# Mutating an antibody Fv against an archaeal MoaD/ThiS family protein

The target was an archaeal member of the MoaD/ThiS family of small sulfur-carrier proteins. Its binding site consisted largely of loops, bordered by strands and a short stretch of helix.

Target sequence: MRISLNVEGKVHEVDVEPGTTVQQILDTVGILPSTVLVTYDGRIVPNSTKINEPVELETIIVSSGG

Starting Fv: VH: QVQLQQSGAEVKKPGESLKISCKGSGYSFNYPLIGWVRQMPGKGLEWMGIIVLESSLARYSPSFQGQVTISADKSISTAYMQWSSLKASDTAMYYCAREREPQIGEDSERRGNGLDIWGQGTMVTVSS VL: DIQMTQSPSTLSASVGDRVTITCRASQSISKSLAWYQQKPGKAPKLLIYQASSLESGVPSRFSGSESGTEFTLTISSLQPDDFATYYCQQNHTVIITFGQGTKLEIK

A model of the two together, with the target as the first chain:
Amino acid sequence: MRISLNVEGKVHEVDVEPGTTVQQILDTVGILPSTVLVTYDGRIVPNSTKINEPVELETIIVSSGG
Amino acid sequence: QVQLQQSGAEVKKPGESLKISCKGSGYSFNYPLIGWVRQMPGKGLEWMGIIVLESSLARYSPSFQGQVTISADKSISTAYMQWSSLKASDTAMYYCAREREPQIGEDSERRGNGLDIWGQGTMVTVSS
Amino acid sequence: DIQMTQSPSTLSASVGDRVTITCRASQSISKSLAWYQQKPGKAPKLLIYQASSLESGVPSRFSGSESGTEFTLTISSLQPDDFATYYCQQNHTVIITFGQGTKLEIK
């Protein structure tokens, strides 16, 4: 299934199996999980969330510093 | 039974620091999203921010950005709120609450689940 | 940010009355609206989520509906236990906002 991940306006498309987690998608794209909050339909989605159908994900970049 | 247990009431002076806690129990580590809500005496509910326990990443209401620090220790299922320098205007009841993780899919029933489990509140009084 | 305008601020009613409380969003929020009940000295309690879905354990006299950006909480036959303050809340975005509240008082 095709997943899109929008990071600061750049869309990454990946093909994954149903049940793939948000964490695994970030790893596949090469985005450090500690640098982003992933959102779906405007709401925060924890990285452990499983995805079972094609969806469009967005991100909010977060600073690791204080 | 799922519960959020908050730390006890605090009486502080202006300029003092404070860290309050919100500990989840009752099920596995299934408290991925913990929000914080302020209620000033006699006033309504104000959303302050939210934290993802598993990553410790937080997002703040614009009204509270830079005013407080939200943090977490997922190993003990606990979220924290911290002030570096309290003001008298920080006198309020502070609640933590869980938002159930949305399911990603066609089932719109799970979107916008709201804050379904609430802590009992921590009363913070700041007076000189 | 999404503003939630709640009305009325105070509502006086008698046991058995049908009561309606309204919340208006400043923009479309789809069905991402929740209703809460709060009694003095207690934490809020979730009543309705996704505009119209009844939370487990909440009496069926409570219902929610929506039309465009206007959301309504209805209590079909008011009971003594229902005198409380009610809040709406949107969670359409990562920035959550509450309405200012409606105090439901016994007449």

Initially, heavy Leu33 lay against target Ile44 and Pro46, heavy Glu54 hydrogen-bonded to target Asn47 and Ser48, and heavy CDR-H3 reached toward target Tyr40. Numbering runs sequentially along each chain, not by an antibody scheme. Below, binder residues are marked heavy or light, and unmarked residues belong to the target.

All structures and binding effects described here were computed, not measured. Each trial was compared with the parent sequence, the best design up to that point.

## Trial 1: heavy p.Leu33Lys + p.Leu57Ala

Were the binder to take on heavy p.Leu33Lys + p.Leu57Ala, the predicted result would be weaker binding. Heavy Leu33 in CDR-H1 had covered Ile44 and Pro46, while heavy Leu57 in CDR-H2 had covered Ser34, Leu37 and Val62. The variant could not be placed reliably, but a charge and a shortened side chain plausibly suited these largely nonpolar patches poorly. The parent sequence was kept.

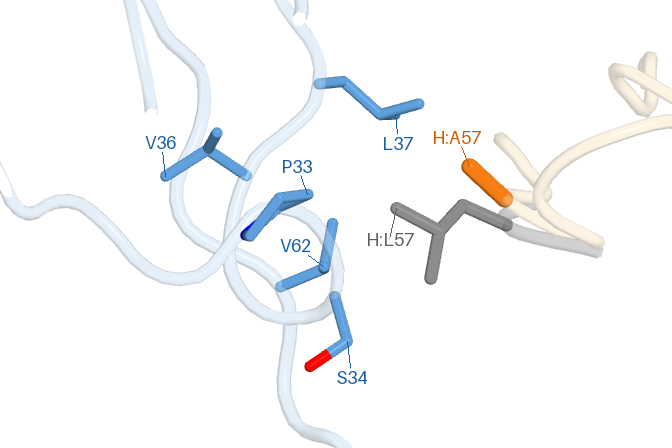
Heavy p.Leu57Ala overlaid on the parent pose near Ser34, Leu37 and Val62, with the old side chain gray, the new one orange and target residues blue. In every panel, a dashed line is a polar contact in that particular model; the description keeps to bonds found in a majority of the models.

## Trial 2: heavy p.Arg111Tyr + light p.Thr93Asn

Heavy p.Arg111Tyr + light p.Thr93Asn was likely a wash for predicted binding. In CDR-H3, heavy Arg111 had sat near the similarly charged Arg43. Tyrosine removed that pairing, rested against Tyr40, Arg43 and Val45, and hydrogen-bonded to Arg43 through its backbone. However, heavy Glu54 lost its packing against Pro46, and light residue 93 still only grazed Gly42. Neither mutation was retained.

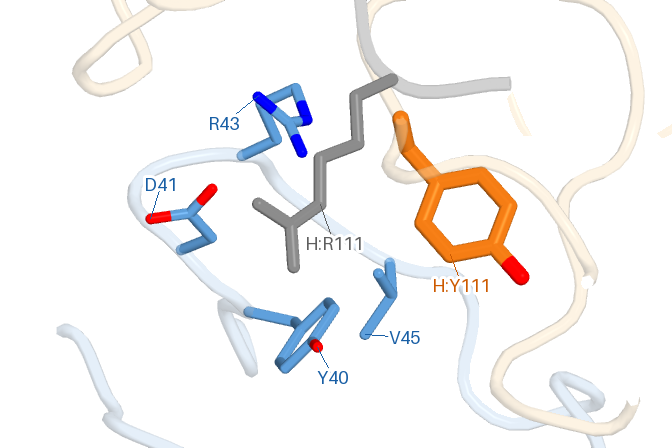
Heavy p.Arg111Tyr beside Tyr40, Arg43 and Val45.

## Trial 3: heavy p.Pro102Ile + light p.Val94Ser

The computed outcome of heavy p.Pro102Ile + light p.Val94Ser for target engagement was a large improvement. In CDR-L3, light Ser94 preserved valine's backbone hydrogen bond with Gly42 and its contact with Ile44, but gave up Ile60. Heavy Pro102 in CDR-H3 had rested on Val45, whereas isoleucine only brushed Tyr40 and Thr49. Heavy Arg59 gained packing against Ile44.

These contacts did not readily explain the gain, although removing proline may have let the loop settle more favorably. This variant became the parent sequence.

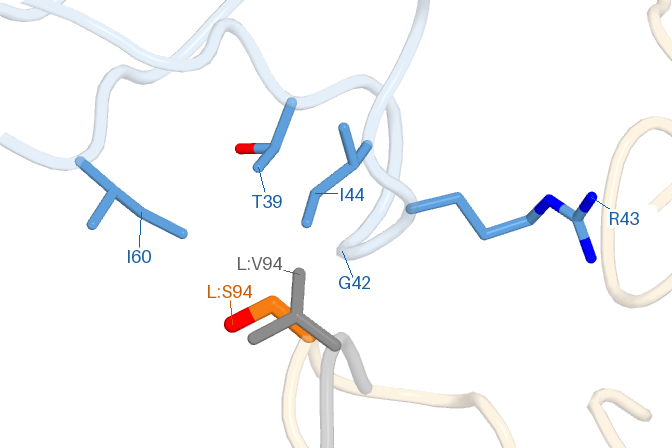
Light p.Val94Ser beside Gly42, Ile44 and Ile60.

## Trial 4: heavy p.Leu57Pro + p.Arg111Phe

Had the binder adopted heavy p.Leu57Pro + p.Arg111Phe, the expected result would have been weaker binding. Heavy Pro57 exchanged Ser34 for Val36. Heavy Arg111, which formed a salt bridge with Asp41 in this parent, gave way to aromatic packing against Tyr40, Arg43 and Val45. Heavy Val52 and heavy Glu54 also lost contacts, suggesting that proline disturbed CDR-H2. The pair was discarded.

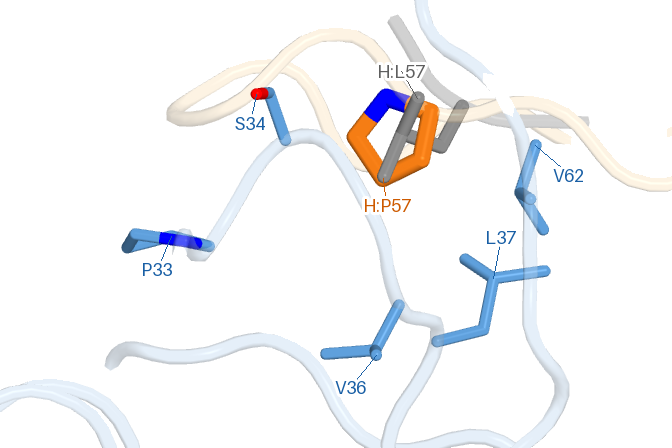
Heavy p.Leu57Pro among Ser34, Val36, Leu37 and Val62.

## Trial 5: heavy p.Glu54Asp + light p.Asn91Thr

Heavy p.Glu54Asp + light p.Asn91Thr was predicted to be roughly neutral. The shorter heavy Asp54 still hydrogen-bonded to Ser48 but no longer reached the backbone of Asn47 or Ser48. Light residue 91 remained at the fringe of Arg43. An acidic group near Ser48 may have sufficed. The parent sequence stood.

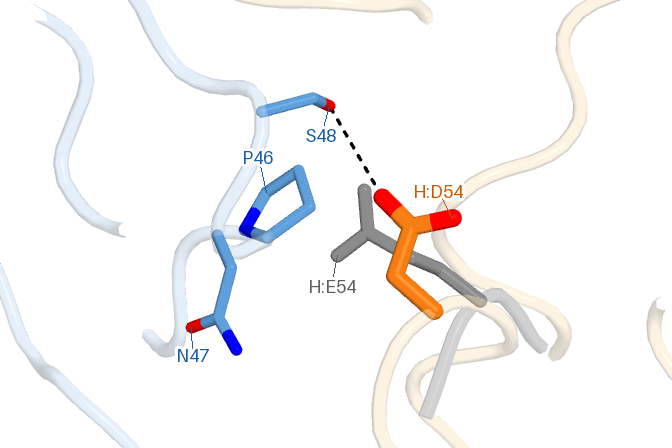
Heavy p.Glu54Asp beside Pro46, Asn47 and Ser48.

## Trial 6: heavy p.Glu54Tyr + p.Ala58Leu

The modelled outcome of heavy p.Glu54Tyr + p.Ala58Leu was a large loss of binding. Heavy Glu54 had hydrogen-bonded to Asn47 and Ser48, while heavy Ala58 had scarcely met Leu37. No dependable structure emerged, so it could only be inferred that a bulky ring substituted poorly for a carboxylate, a good partner for backbone amides. Both mutations were dropped.

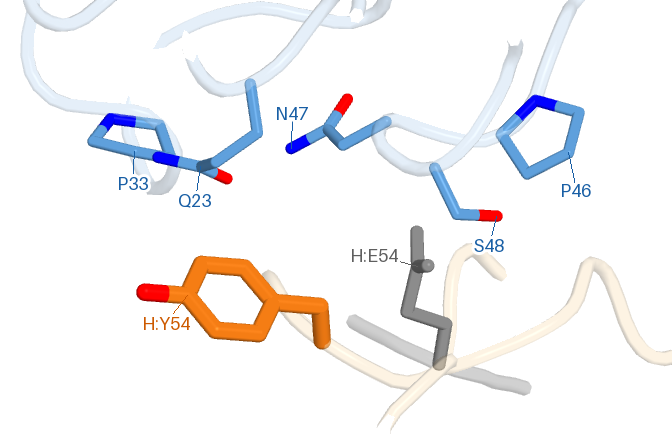
Heavy p.Glu54Tyr with Pro46, Asn47 and Ser48.

## Trial 7: heavy p.Leu57Trp + p.Gly105Ala

Were the binder to acquire heavy p.Leu57Trp + p.Gly105Ala, predicted binding would fall sharply. The variant's placement was uncertain. Tryptophan may have been too large for leucine's place against Ser34, Leu37 and Val62, or alanine may have restricted the loop where heavy Gly105 had skimmed Asn52 and Glu53. The parent sequence was kept.

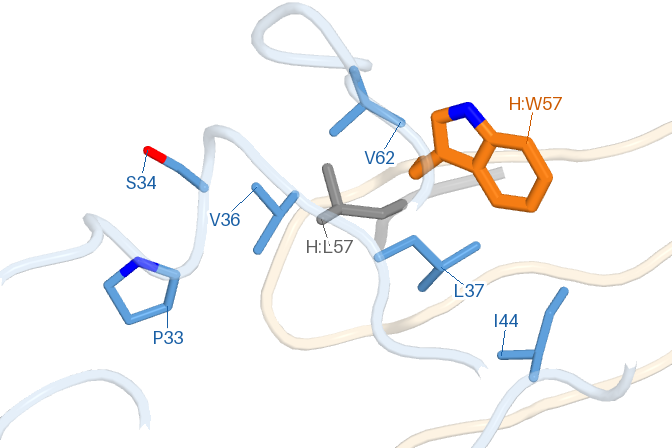
Heavy p.Leu57Trp with Ser34, Leu37 and Val62.

## Trial 8: heavy p.Glu106Ile + p.Gly112His

Heavy p.Glu106Ile + p.Gly112His was likely an improvement, according to the predictions. Both CDR-H3 positions had made only glancing contact, with Glu53 and Arg43 respectively. Now heavy Ile106 lay against Asn52, while heavy His112 rested on Arg43 and hydrogen-bonded to the Asp41 backbone, a double role suited to its flat, polar ring.

Nearby, heavy Gln103 gained packing against Lys50, and the backbone of heavy Ile104 gained a hydrogen bond to Asn52. Either mutation could have contributed, and both entered the parent sequence.

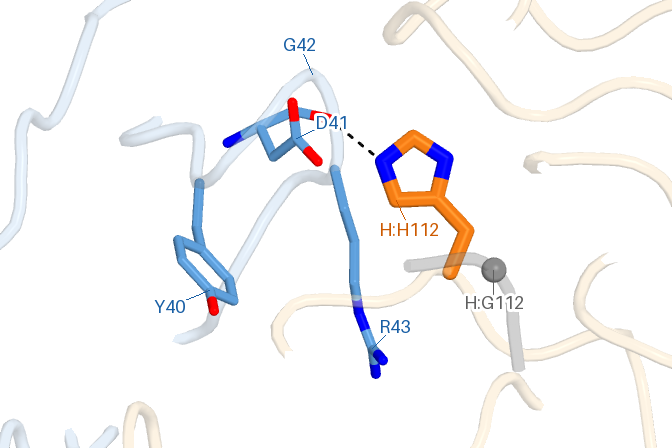
Heavy p.Gly112His beside Asp41, Gly42 and Arg43.

## Trial 9: heavy p.Gln103Leu + p.Ile104Phe

The predicted outcome of heavy p.Gln103Leu + p.Ile104Phe for engagement was a loss. Heavy Leu103 lacked the amide that had bonded to Asn52, and it also left Lys50. Heavy Phe104 occupied isoleucine's patch of Tyr40, Thr49, Ile51 and Val55 and added Val45. The wider coverage apparently did not repay the losses around Lys50 and Asn52, and the pair was rejected.

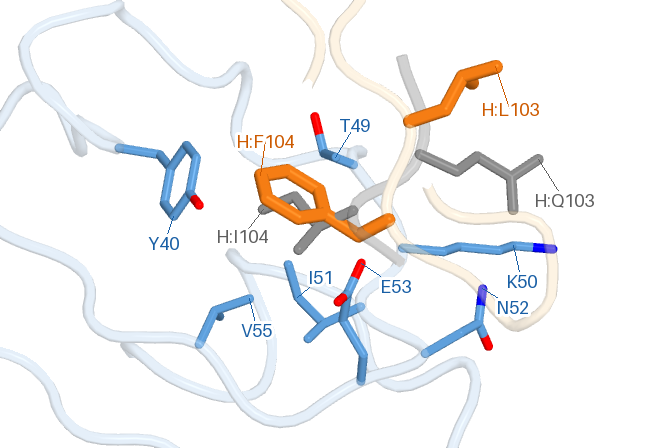
Heavy p.Gln103Leu + p.Ile104Phe near Tyr40, Lys50, Asn52 and Val55.

## Trial 10: heavy p.Arg100Ser + p.Ile106Glu

Had the binder taken on heavy p.Arg100Ser + p.Ile106Glu, computed binding would have weakened. Heavy residue 100 lost its backbone hydrogen bond to Arg43. The restored heavy Glu106 bonded to Asn52, but heavy Gln103 ceased to do so. Heavy Ile102 and heavy His112 lost their packing against Tyr40 and Arg43 respectively, suggesting a broader loop shift. Neither mutation was kept.

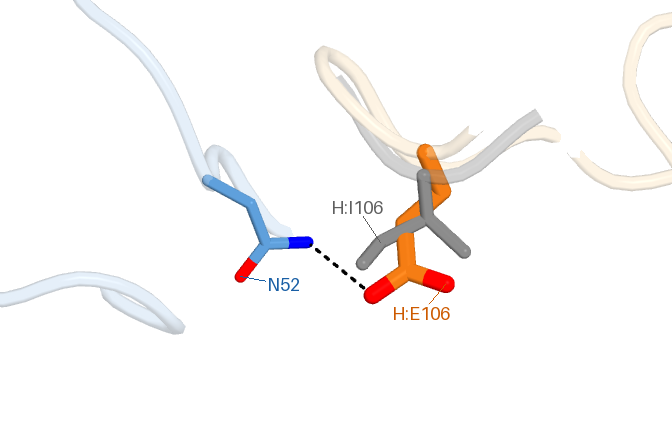
Heavy p.Ile106Glu beside Asn52.

## Trial 11: heavy p.Glu54Asp + light p.His92Gly

Heavy p.Glu54Asp + light p.His92Gly was likely a wash in modelled binding. This time heavy Asp54 reproduced glutamate's packing and its hydrogen bonds to Asn47 and Ser48, again suggesting that either acid could serve. Light residue 92 only grazed Asp41 and Gly42, with or without its ring. The parent sequence stood.

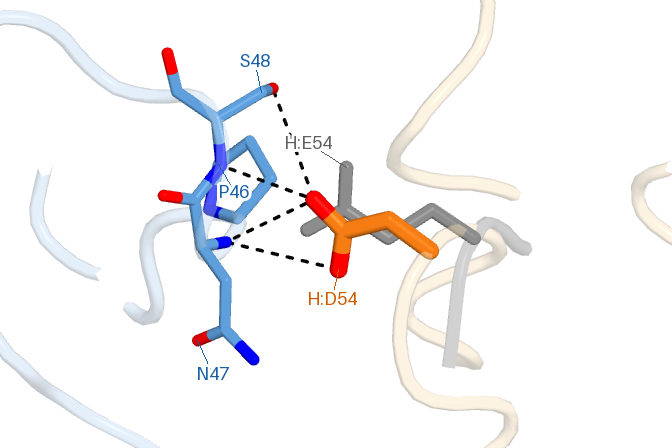
Heavy p.Glu54Asp with Pro46, Asn47 and Ser48.

## Trial 12: heavy p.Gln103Leu + p.Ile106Glu

The computed outcome of heavy p.Gln103Leu + p.Ile106Glu was reduced engagement. Heavy Leu103 held neither Lys50 nor Asn52, heavy Glu106 scarcely reached Asn52, and heavy Ile104 lost a backbone hydrogen bond to that residue. As in trial 9, the contacts around Asn52 appeared to matter. The pair was set aside.

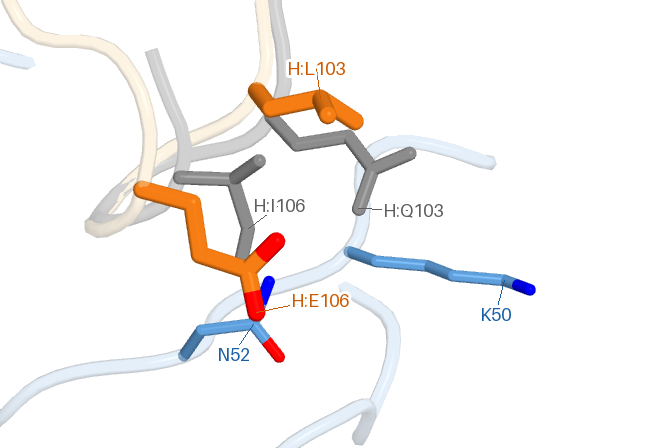
Heavy p.Gln103Leu + p.Ile106Glu near Lys50 and Asn52.

## Trial 13: heavy p.Arg100Pro + p.Arg110Leu

Were the binder to carry heavy p.Arg100Pro + p.Arg110Leu, weaker binding would be expected. Heavy Pro100 lost arginine's backbone hydrogen bond to Arg43, while heavy residue 110 had no persistent contact in either form. Packing by heavy Leu33 against Pro46 and heavy Ile102 against Tyr40 also disappeared, perhaps through altered loop shape. Both mutations were dropped.

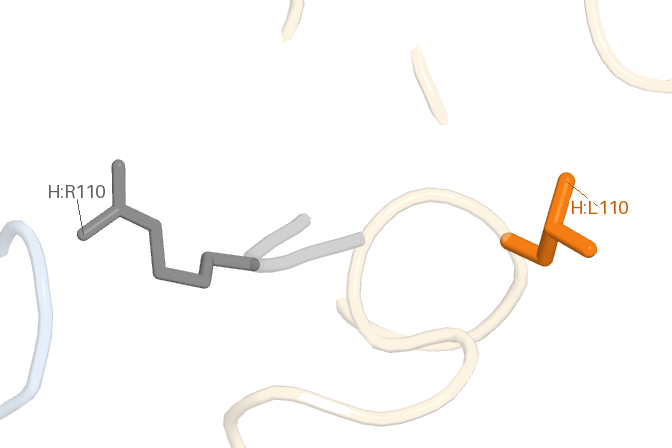
Heavy p.Arg110Leu, with the parent overlaid on the new pose and no target residue near enough to draw.

## Trial 14: heavy p.His112Gly + light p.Ser94Ala

Heavy p.His112Gly + light p.Ser94Ala was predicted to be a major setback. Returning heavy residue 112 to glycine removed the bond to Asp41 and the packing against Arg43. Light Ala94 retained serine's contacts with Gly42 and Ile44. This pointed toward the missing histidine, though the paired change could not establish that. The parent sequence was kept.

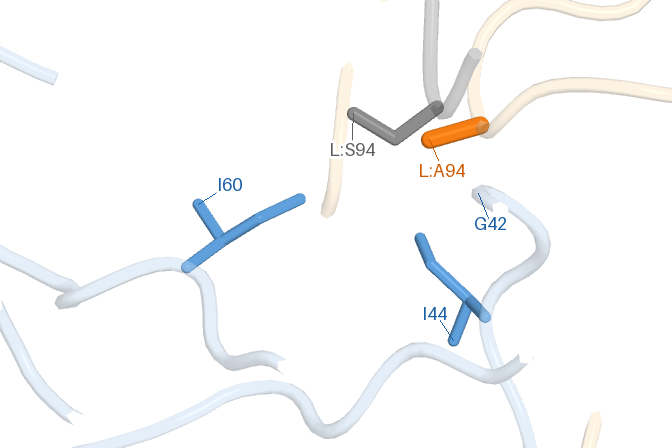
Light p.Ser94Ala beside Gly42, Ile44 and Ile60.

## Trial 15: heavy p.Leu33Gln + p.Arg111Trp

The modelled outcome of heavy p.Leu33Gln + p.Arg111Trp for engagement was a large loss. Heavy Gln33 still met Ile44 and Pro46, but brought a polar amide to that nonpolar surface. Heavy Trp111 traded a faint contact with Arg43 for packing against Tyr40 and Val45. Meanwhile, heavy Glu54 lost its hydrogen bonds to Asn47 and Ser48, possibly a costly exchange. The pair was rejected.

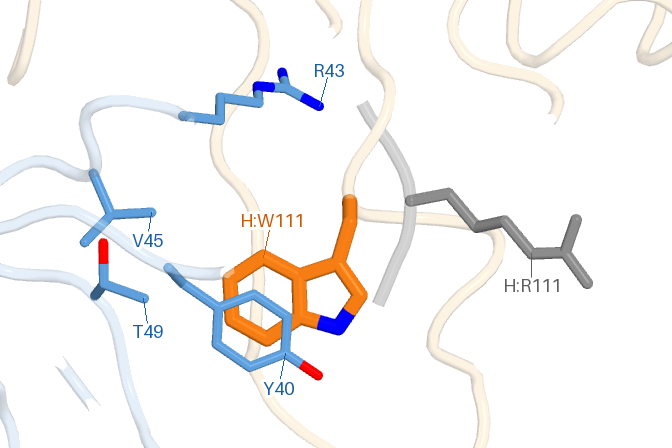
Heavy p.Arg111Trp near Tyr40, Arg43 and Val45, with the parent overlaid on the new pose.

## Trial 16: heavy p.Glu99Asp + p.Arg111Ile

Had the binder adopted heavy p.Glu99Asp + p.Arg111Ile, predicted binding would have declined. Heavy Glu99 in CDR-H3 had formed a salt bridge with Arg43, which aspartate seemed too short to maintain. Heavy Ile111 settled against Arg43 as heavy His112 lost that contact, and heavy Gln103 released Lys50 and Asn52. Neither mutation was retained.

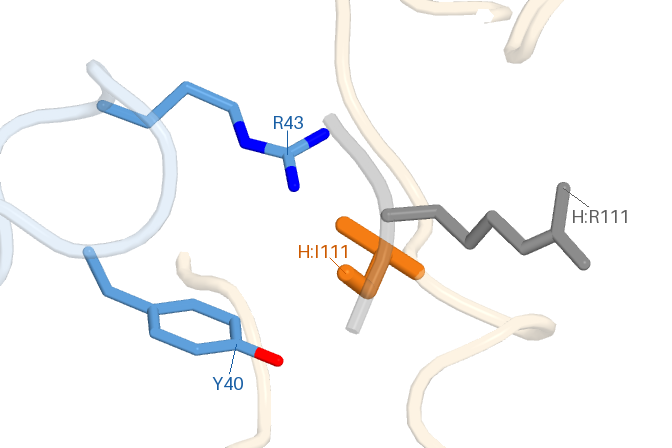
Heavy p.Arg111Ile near Tyr40 and Arg43, with the parent overlaid on the new pose.

## Trial 17: heavy p.Leu57Asn + light p.Ser94Trp

Heavy p.Leu57Asn + light p.Ser94Trp was likely a severe setback for computed binding. Heavy Asn57 kept leucine's neighbors and added hydrogen bonds to the backbone of Pro33 and Val36, while light Trp94 added Ile60. These gains did not explain the result, although stripping water from an amide or accommodating a large ring may have been costly. The parent sequence stood.

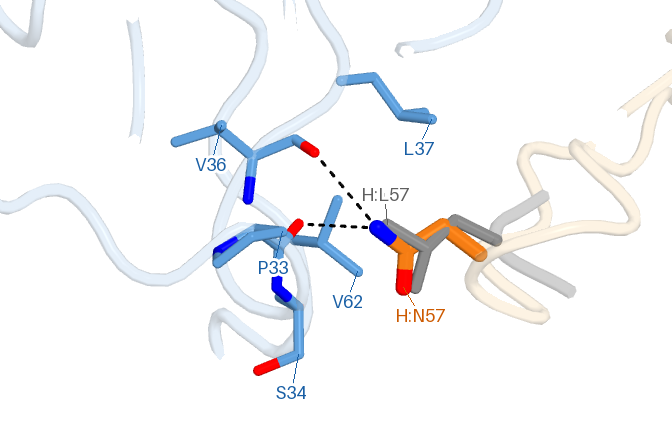
Heavy p.Leu57Asn among Pro33, Val36, Leu37 and Val62.

## Trial 18: heavy p.Asn113Lys + light p.Ser94Gly

The predicted outcome of heavy p.Asn113Lys + light p.Ser94Gly was a large loss of engagement. Light Gly94 kept the backbone bond with Gly42 but had no side chain to lay against Ile44. Heavy Lys113, like asparagine, only brushed Arg43, yet placed a positive charge near it. Either change might have hurt, and both were discarded.

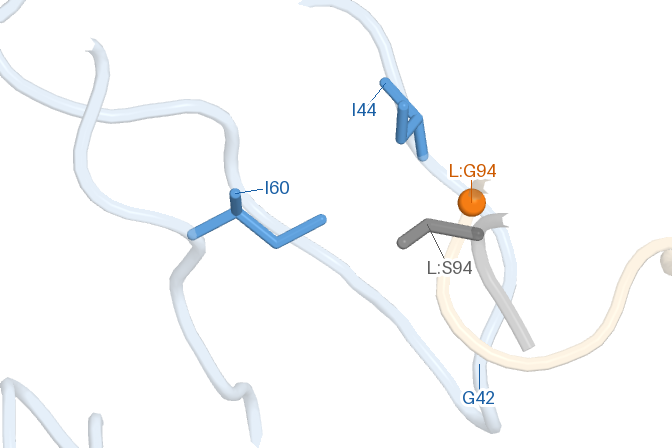
Light p.Ser94Gly beside Gly42, Ile44 and Ile60.

## The final design: heavy p.Pro102Ile + p.Glu106Ile + p.Gly112His + light p.Val94Ser

The best design combined the mutations of trials 3 and 8. It was predicted to bind far better than the starting Fv, with moderate confidence in the modelled interface.

Final Fv: VH: QVQLQQSGAEVKKPGESLKISCKGSGYSFNYPLIGWVRQMPGKGLEWMGIIVLESSLARYSPSFQGQVTISADKSISTAYMQWSSLKASDTAMYYCAREREIQIGIDSERRHNGLDIWGQGTMVTVSS VL: DIQMTQSPSTLSASVGDRVTITCRASQSISKSLAWYQQKPGKAPKLLIYQASSLESGVPSRFSGSESGTEFTLTISSLQPDDFATYYCQQNHTSIITFGQGTKLEIK

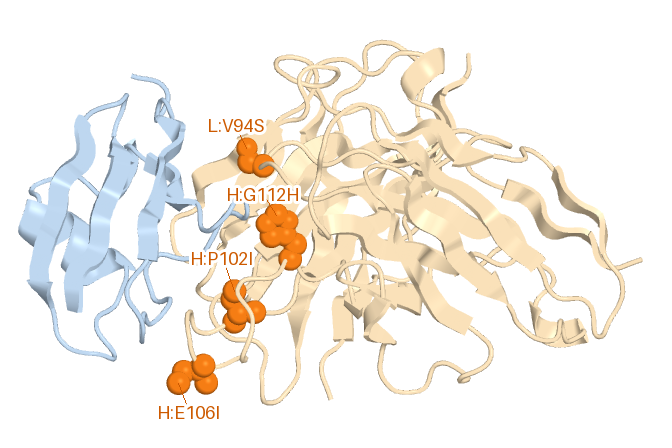
The final complex, with the target pale blue, the binder pale orange and side chains differing from the start as orange spheres.

## What the target wanted from a binder

Because mutations came in pairs, individual preferences remained inferences. The predictions favored aliphatic side chains on the largely nonpolar patches: heavy Leu33 against Ile44 and Pro46, heavy Leu57 against Leu37 and Val62, heavy Ile102 against Tyr40, and heavy Ile104 against Tyr40, Ile51 and Val55.

Along the target's loops, they favored an acid at heavy position 54 for Asn47 and Ser48, heavy Glu99 and the heavy Arg100 backbone for Arg43, and heavy His112 for Asp41 and Arg43. Heavy Gln103 and heavy Ile106 engaged Asn52, while the small light Ser94 met Gly42 and Ile44.

The predictions argued against polar residues at heavy position 33, replacing heavy Leu57 or light Ser94, tyrosine at heavy position 54, shortening heavy Glu99, and removing the heavy Gln103 amide. Extra packing at heavy position 111 never accompanied a gain. Overall, they favored adding contacts while preserving the existing hydrogen bonds and nonpolar fit.